Mutating a nanobody against a cyanobacterial restriction endonuclease domain-containing protein

Target, possibly a single domain of the protein: MQLSATEAQQIALEFLLQDWNIPDAISDWFVVISSRLMGQYWYIVEIGIAGLPDRWYIQVYDTGECDPNYTFVSPIKSTEIDTDLGEFPAIIAEVLSSERNSR

Starting nanobody (VHH): QVQLQESGGGLVQAGGSLRLSCAASGSISSISRTDWDRQAPGKQRELVATIFKKGLTLYADSVKGRFTISRDNAKNTVYLQMNSLKPEDTAVYYCNAKVRRRHGPDDEYWGQGTQVTVSS

Predicted structure:
Amino acid sequence: MQLSATEAQQIALEFLLQDWNIPDAISDWFVVISSRLMGQYWYIVEIGIAGLPDRWYIQVYDTGECDPNYTFVSPIKSTEIDTDLGEFPAIIAEVLSSERNSR
Amino acid sequence: QVQLQESGGGLVQAGGSLRLSCAASGSISSISRTDWDRQAPGKQRELVATIFKKGLTLYADSVKGRFTISRDNAKNTVYLQMNSLKPEDTAVYYCNAKVRRRHGPDDEYWGQGTQVTVSS
């Protein structure tokens, strides 16, 4: 199978939302930043939260499967209390605190 | 737990059509994608078509334009409409449902398989 960039972006976004069980009502906080075809076989899709520097990098294979061992990168070091997350929905803050701590 | 039951296989002449059905029961709301795979004798199983929970569909190059995957949410059934069948499409066809797990490989559930035989 060959994926289009649009298909790869949709697959990666849905994978991340399902991985964290994100309710539909807050799914729009997650945005695709970019995608890149790697080695002619799969995509790397970059996903973030608007207004934050945190990034997920998710491999999408030509079968539509995603690597569950995606990369998360943030310039912000997490603590149990992340003051930059106070304006965000509680689930978003929870996801980012968890990702920032698991590095 | 997800249970899948396939039906609709059979013998058909080249150029003919068949529609396979995959009825799902159990914890079906957790299914992230449903696949049709096929395996011919002596060959590796191959992915034929996929439908994702949100409706995106993907097809193997060998079946694009001939096969259509679809879903009836009221009946919890995924279909594979197979048109313009060729002898090379002869295989056992399997329905496969995938359920996402946090930071791990998906849980997979398989149907029993249904035979499709295309005579020349």

The nanobody faces a patch of target helices and loops. Its framework residue L47 and its CDR2 loop cover target M1, L3 and I11, with CDR2 also reaching the acidic E14 and D24. CDR1 meets the backbone of target T63 and G64, while CDR3 lies against target F15, Q18, D19 and W20 and passes near E65.

All structures and changes in binding here come from computation, and no measurement has confirmed them. Residues are numbered sequentially along each chain, not by an antibody scheme. Each round mutates the best nanobody so far, called the parent sequence, and is compared with it.

1. What does R to K at position 102 do? In CDR3, R102 rests against target D19 and W20 and forms a salt bridge with D19. Prediction: binding is far weaker, and the parent sequence stays. The model cannot place this variant reliably. Lysine keeps the charge, so arginine's longer reach or flat guanidinium group probably matters here.

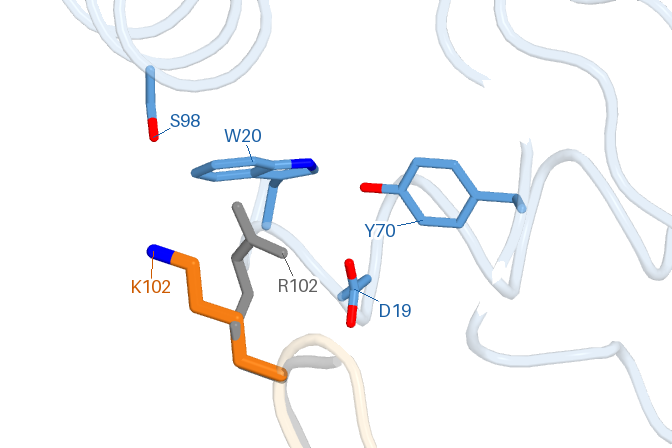
R to K at position 102 near target D19, W20 and Y70, with the old side chain gray, the new one orange and target residues blue. In every panel, a dashed line is a polar contact in that particular model; the text goes by what most predictions agree on, which may be fewer bonds.

2. How does K to L at position 98 fare with R to S at position 102? K98, also in CDR3, only grazes target E65, while R102 lies on target D19 and W20. Prediction: the pair is highly damaging and is dropped. No dependable complex emerges. Serine lacks arginine's reach and charge, a plausible cause, though the leucine may contribute.

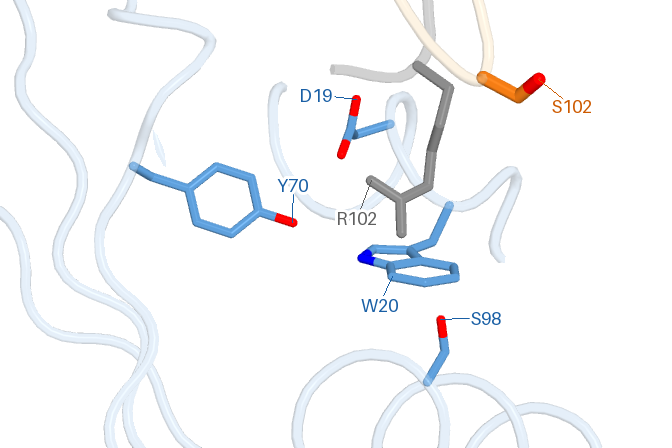
R to S at position 102, overlaid on the parent pose near target D19 and W20.

3. What follows from Y to S at position 59 and R to Q at position 102? Y59 in CDR2 brushes target M1, and R102 pairs with target D19. Prediction: the variant is much less likely to bind, by the model, and is set aside. Its placement is uncertain. Glutamine can hydrogen bond but cannot form a salt bridge, although the loss of Y59 clouds that explanation.

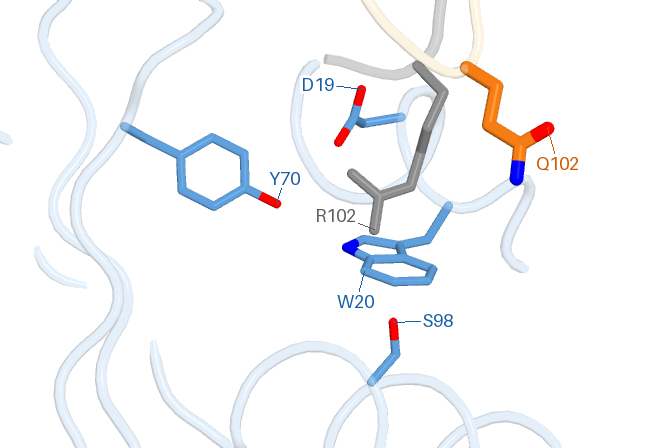
R to Q at position 102, overlaid on the parent pose near target D19 and W20.

4. What about R to L at position 33 with T to I at position 50? R33 in CDR1 hydrogen bonds to the backbone of target T63 and G64, and T50 in CDR2 has marginal contact with target M1. Prediction: this nanobody binds far worse, so the parent sequence stands. Its contacts cannot be read with confidence. A leucine side chain cannot donate hydrogen bonds, which may explain the loss, but neither mutation is tested alone.

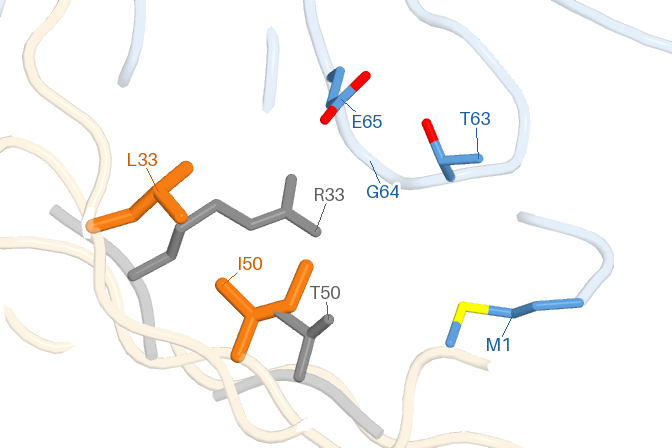
R to L at position 33 and T to I at position 50, with target M1, T63, G64 and E65.

5. What comes of K to R at position 98 and H to R at position 103? K98 skims target E65, and H103 in CDR3 lightly touches target D19, W20, P68 and Y70. Prediction: the pair is advantageous, and both mutations enter the parent sequence. R98 lies against target E65 and forms a salt bridge with it, while R103 forms another with target E99. The close approach of nanobody E108 to the like-charged E65 also disappears in this model. Long, positive side chains seem to suit these acidic residues, though the credit cannot be divided.

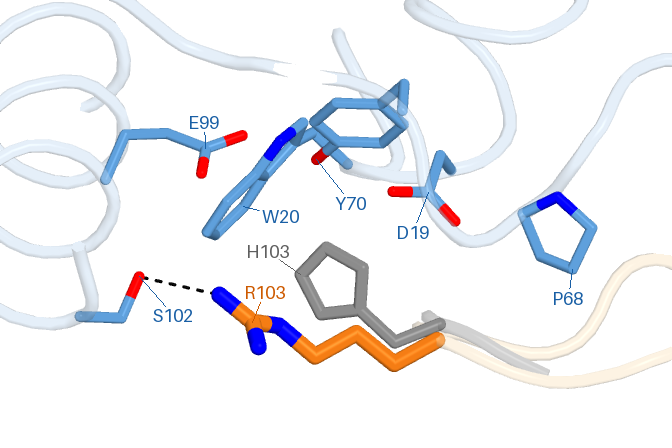
H to R at position 103, with target D19, W20, P68, Y70 and E99.

6. What is the effect of V to K at position 99? Nanobody V99, in CDR3, has no consistent contact with the target. Prediction: binding is much weaker, and valine stays. The model finds no convincing arrangement, and contacts do not explain why. Valine may support the shape of the loop.

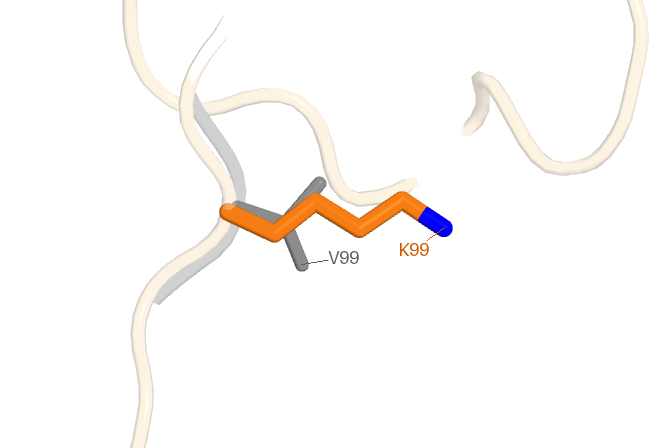
V to K at nanobody position 99, with no target residue close enough to draw.

7. How do S to Y at position 32 and R to L at position 103 fare together? S32 in CDR1 just reaches target Q18, and R103 pairs with target E99. Prediction: the combination is severely damaging and is discarded. The binding mode is unresolved. Leucine cannot keep the salt bridge, and the bulky tyrosine could add a clash.

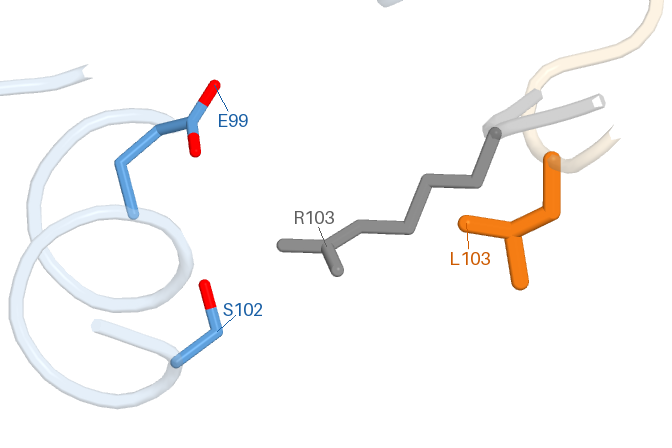
R to L at position 103, overlaid on the parent pose near target E99.

8. What does L to F at position 58 do? L58 in CDR2 nestles against target M1 and L3. Prediction: the variant binds far worse, and leucine is retained. No trustworthy pose results. Both side chains are hydrophobic, so this spot probably selects for shape as well.

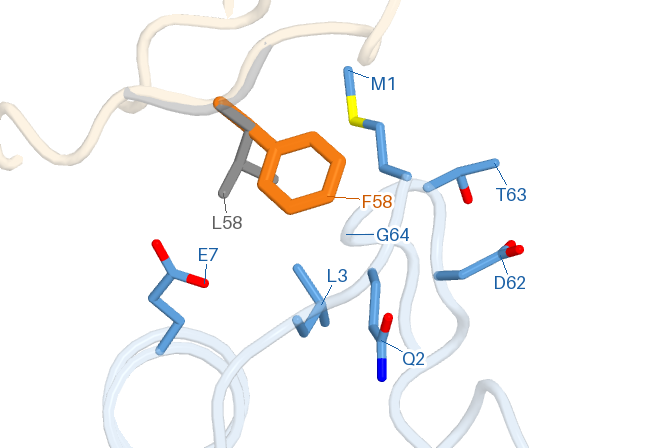
L to F at position 58, overlaid on the parent pose near target M1, L3 and E7.

9. What happens with T to I at position 50 and R to S at position 103? T50 now makes no lasting target contact, while R103 bridges to target E99. Prediction: binding is far less likely, by the model, and neither mutation is kept. The docking is unreliable. Serine gives up the charge pair, but I50 also appears in round 4 and could share the blame.

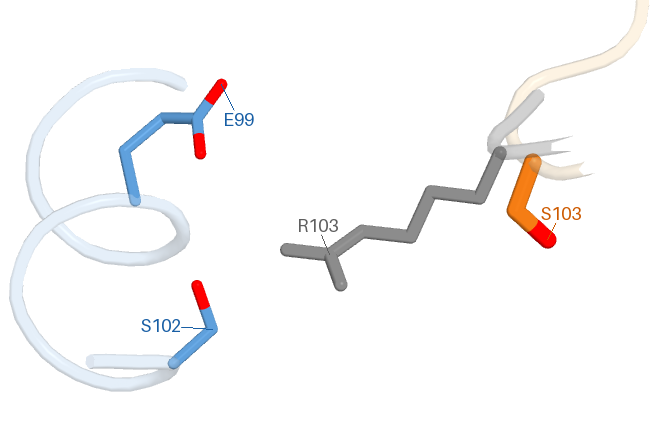
R to S at position 103, near target E99.

10. What about R to P at position 100? R100 in CDR3 lies along target F15 and Q18 and forms a salt bridge with D19. Prediction: the mutation is strongly damaging, leaving the parent sequence unchanged. The model does not settle on a complex. Proline offers no hydrogen bond donor for D19 and restricts the backbone, and either could matter.

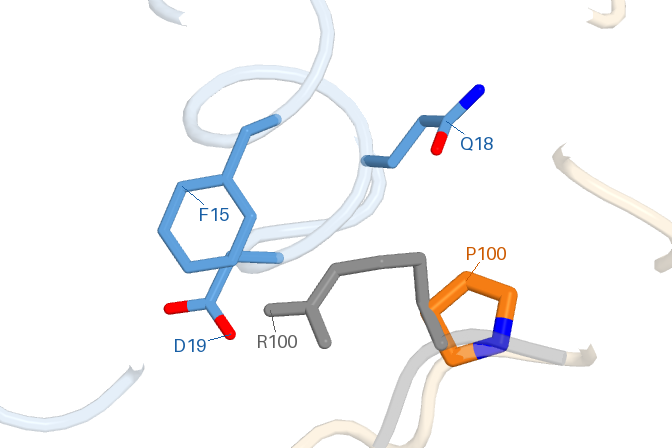
R to P at position 100, overlaid on the parent pose near target F15, Q18 and D19.

11. How does L to R at position 58 fare with R to K at position 103? L58 covers target M1 and L3, and R103 reaches target E99. Prediction: binding is much weaker, and both are rejected. The new contacts are uncertain. A charge probably suits the hydrophobic patch poorly, and lysine may fall short of E99, but the effects cannot be separated.

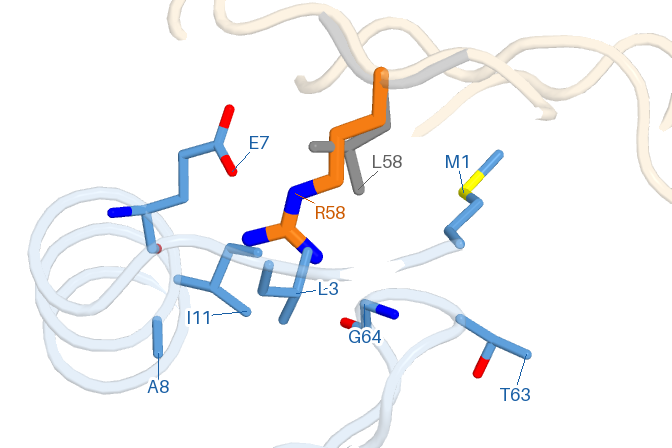
L to R at position 58, overlaid on the parent pose near target M1, L3, E7 and I11.

12. What follows from R to Y at position 33 and L to W at position 58? R33 bonds to the backbone of target T63 and G64, while L58 sits on target M1 and L3. Prediction: this variant binds much worse and goes no further. It has no well-defined position on the target. Tryptophan may fit badly, as phenylalanine seems to, and tyrosine may not reproduce arginine's hydrogen bonds.

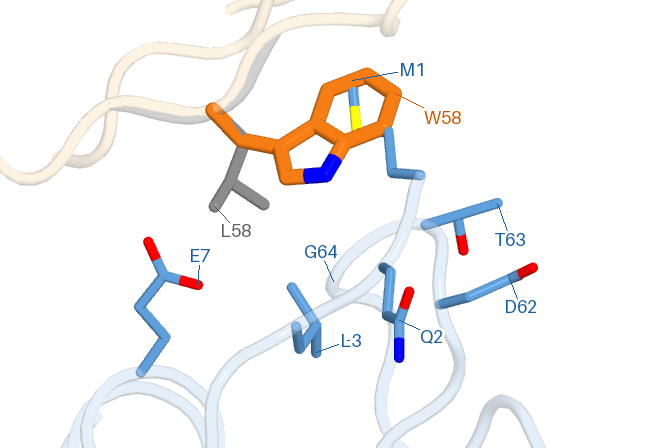
L to W at position 58, overlaid on the parent pose near target M1, L3 and E7.

13. What comes of K to E at position 54 and Y to G at position 59? K54 in CDR2 leans on target E14 and forms a salt bridge with D24, while Y59 is at the fringe of target M1. Prediction: the pair is very damaging, so the parent sequence remains. The modelled complex is unconvincing. Glutamate would face two acidic residues and likely be repelled, while glycine could loosen the nanobody's backbone.

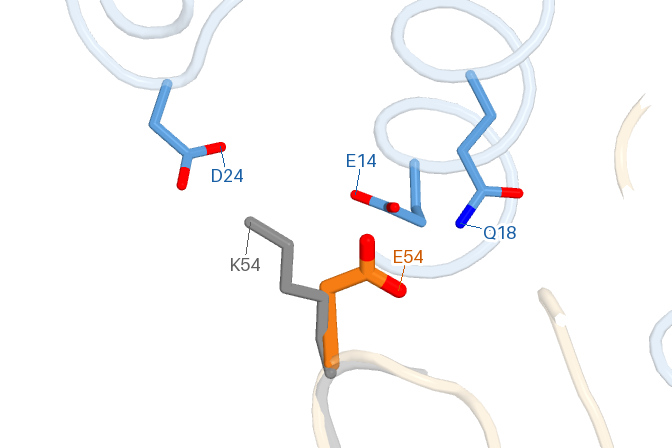
K to E at position 54, overlaid on the parent pose near target E14, Q18 and D24.

14. What is the effect of G to K at position 104 with D to Y at position 107? In CDR3, G104 grazes target P68, and D107 has no regular target contact. Prediction: binding is far stronger, and both mutations join the parent sequence. K104 still only grazes P68 and Y107 makes no persistent contact, but nanobody R103 gains a hydrogen bond to the backbone of target Y70. Direct contacts explain little of so large a gain. The pair may reshape CDR3, or help by making it more positive beside an acidic surface.

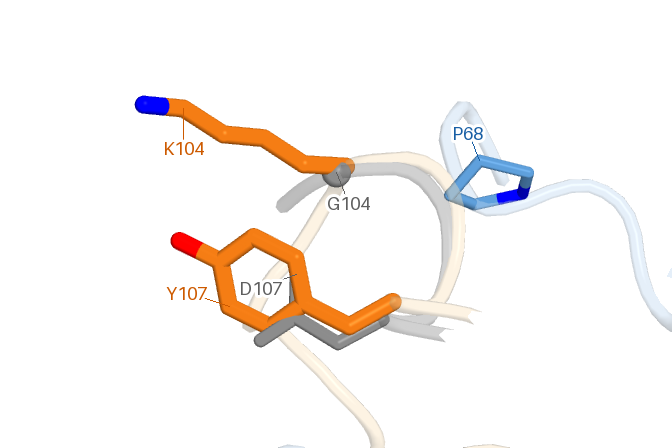
G to K at position 104 and D to Y at position 107, with target P68.

15. What does R to M at position 98 do? R98 lies against target E65 and forms a salt bridge with it. Prediction: the nanobody is far less likely to bind, by the model, and arginine stays. M98 makes only faint contact with E65. Methionine is long but uncharged, so this single mutation suggests that the salt bridge matters.

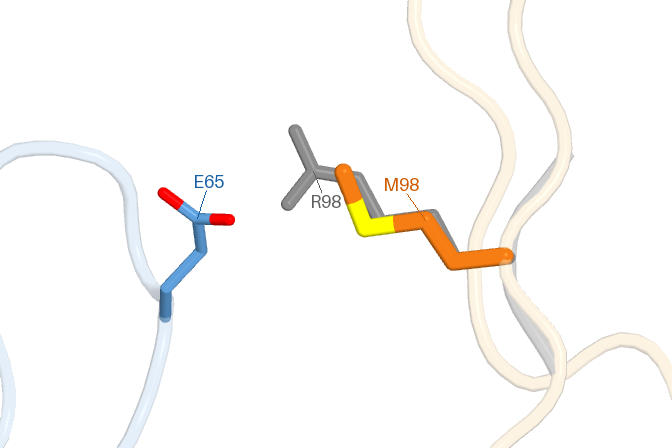
R to M at position 98, beside target E65.

16. What about L to M at position 58? L58 rests on target M1 and L3. Prediction: binding is far weaker, and the mutation is dropped. M58 keeps both contacts and adds target G64, so the contacts do not account for the loss. Leucine's compact, branched shape may fit better than any replacement tried.

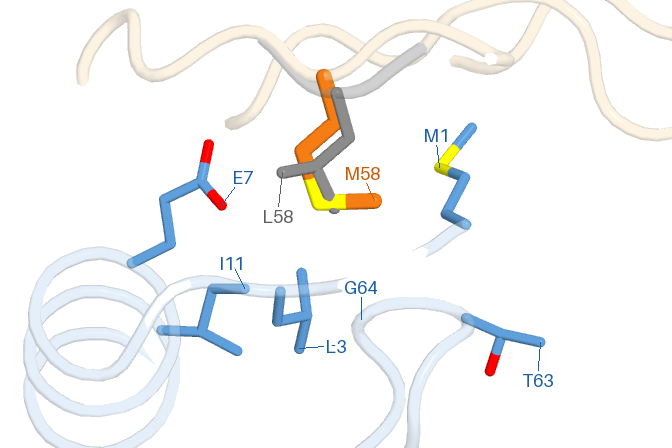
L to M at position 58, with target M1, L3 and G64.

17. How does R to H at position 100 fare? R100 lies on target F15 and Q18 and pairs with the charge of D19. Prediction: the variant binds better and becomes the parent sequence. H100 loses the salt bridge but keeps F15 and Q18, sits against D19, and hydrogen bonds to both its side chain and backbone. Nanobody R103 gains a further hydrogen bond to target Y70. A close polar fit seems to outweigh the lost charge pair.

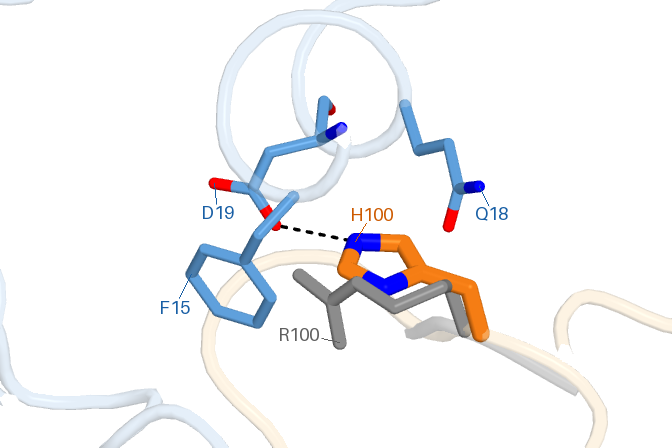
R to H at position 100, with target F15, Q18 and D19.

The best design overall comes from round 17 and carries R98, H100, R103, K104 and Y107. It is predicted to bind far better than the starting nanobody, with a confidently modelled interface, although nanobody E108 is again near target E65.

Final nanobody: QVQLQESGGGLVQAGGSLRLSCAASGSISSISRTDWDRQAPGKQRELVATIFKKGLTLYADSVKGRFTISRDNAKNTVYLQMNSLKPEDTAVYYCNARVHRRRKPDYEYWGQGTQVTVSS

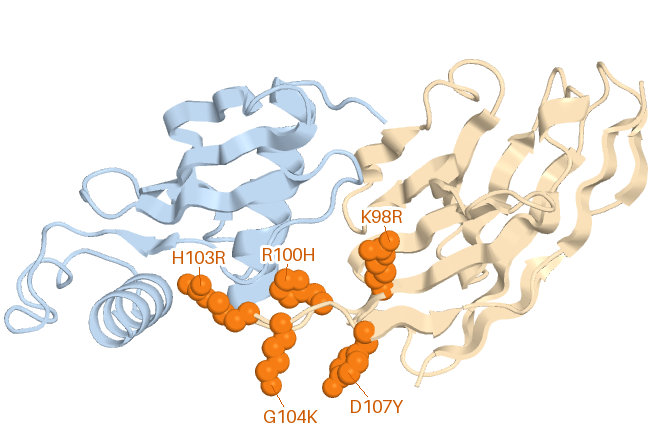
The final complex, with the target pale blue, the nanobody pale orange and side chains that differ from the start as orange spheres.

For this target, the predictions favor positive side chains placed against its acidic residues: R98 at target E65 and, on the less direct evidence of paired mutations, R103 at target E99 and Y70 and K54 at target E14 and D24. Around target D19, they favor a hydrogen-bonding histidine at position 100 and arginine at position 102, which in the final model lies on D19 and W20 without its earlier salt bridge. K104 and Y107 are favored as a pair, despite little direct contact.

The hydrophobic patch of target M1, L3 and I11 is covered by nanobody L47, F52, L56 and L58. Of these, only position 58 is varied, and there the predictions prefer leucine to every alternative. R33 supplies hydrogen bonds to the backbone of target T63 and G64 and appears worth keeping.

The predictions disfavor removing the charge at position 98, proline at position 100, lysine at position 99 and, probably, an acid at position 54. Even conservative swaps, such as R to K at position 102 or L to M at position 58, are predicted to be very costly.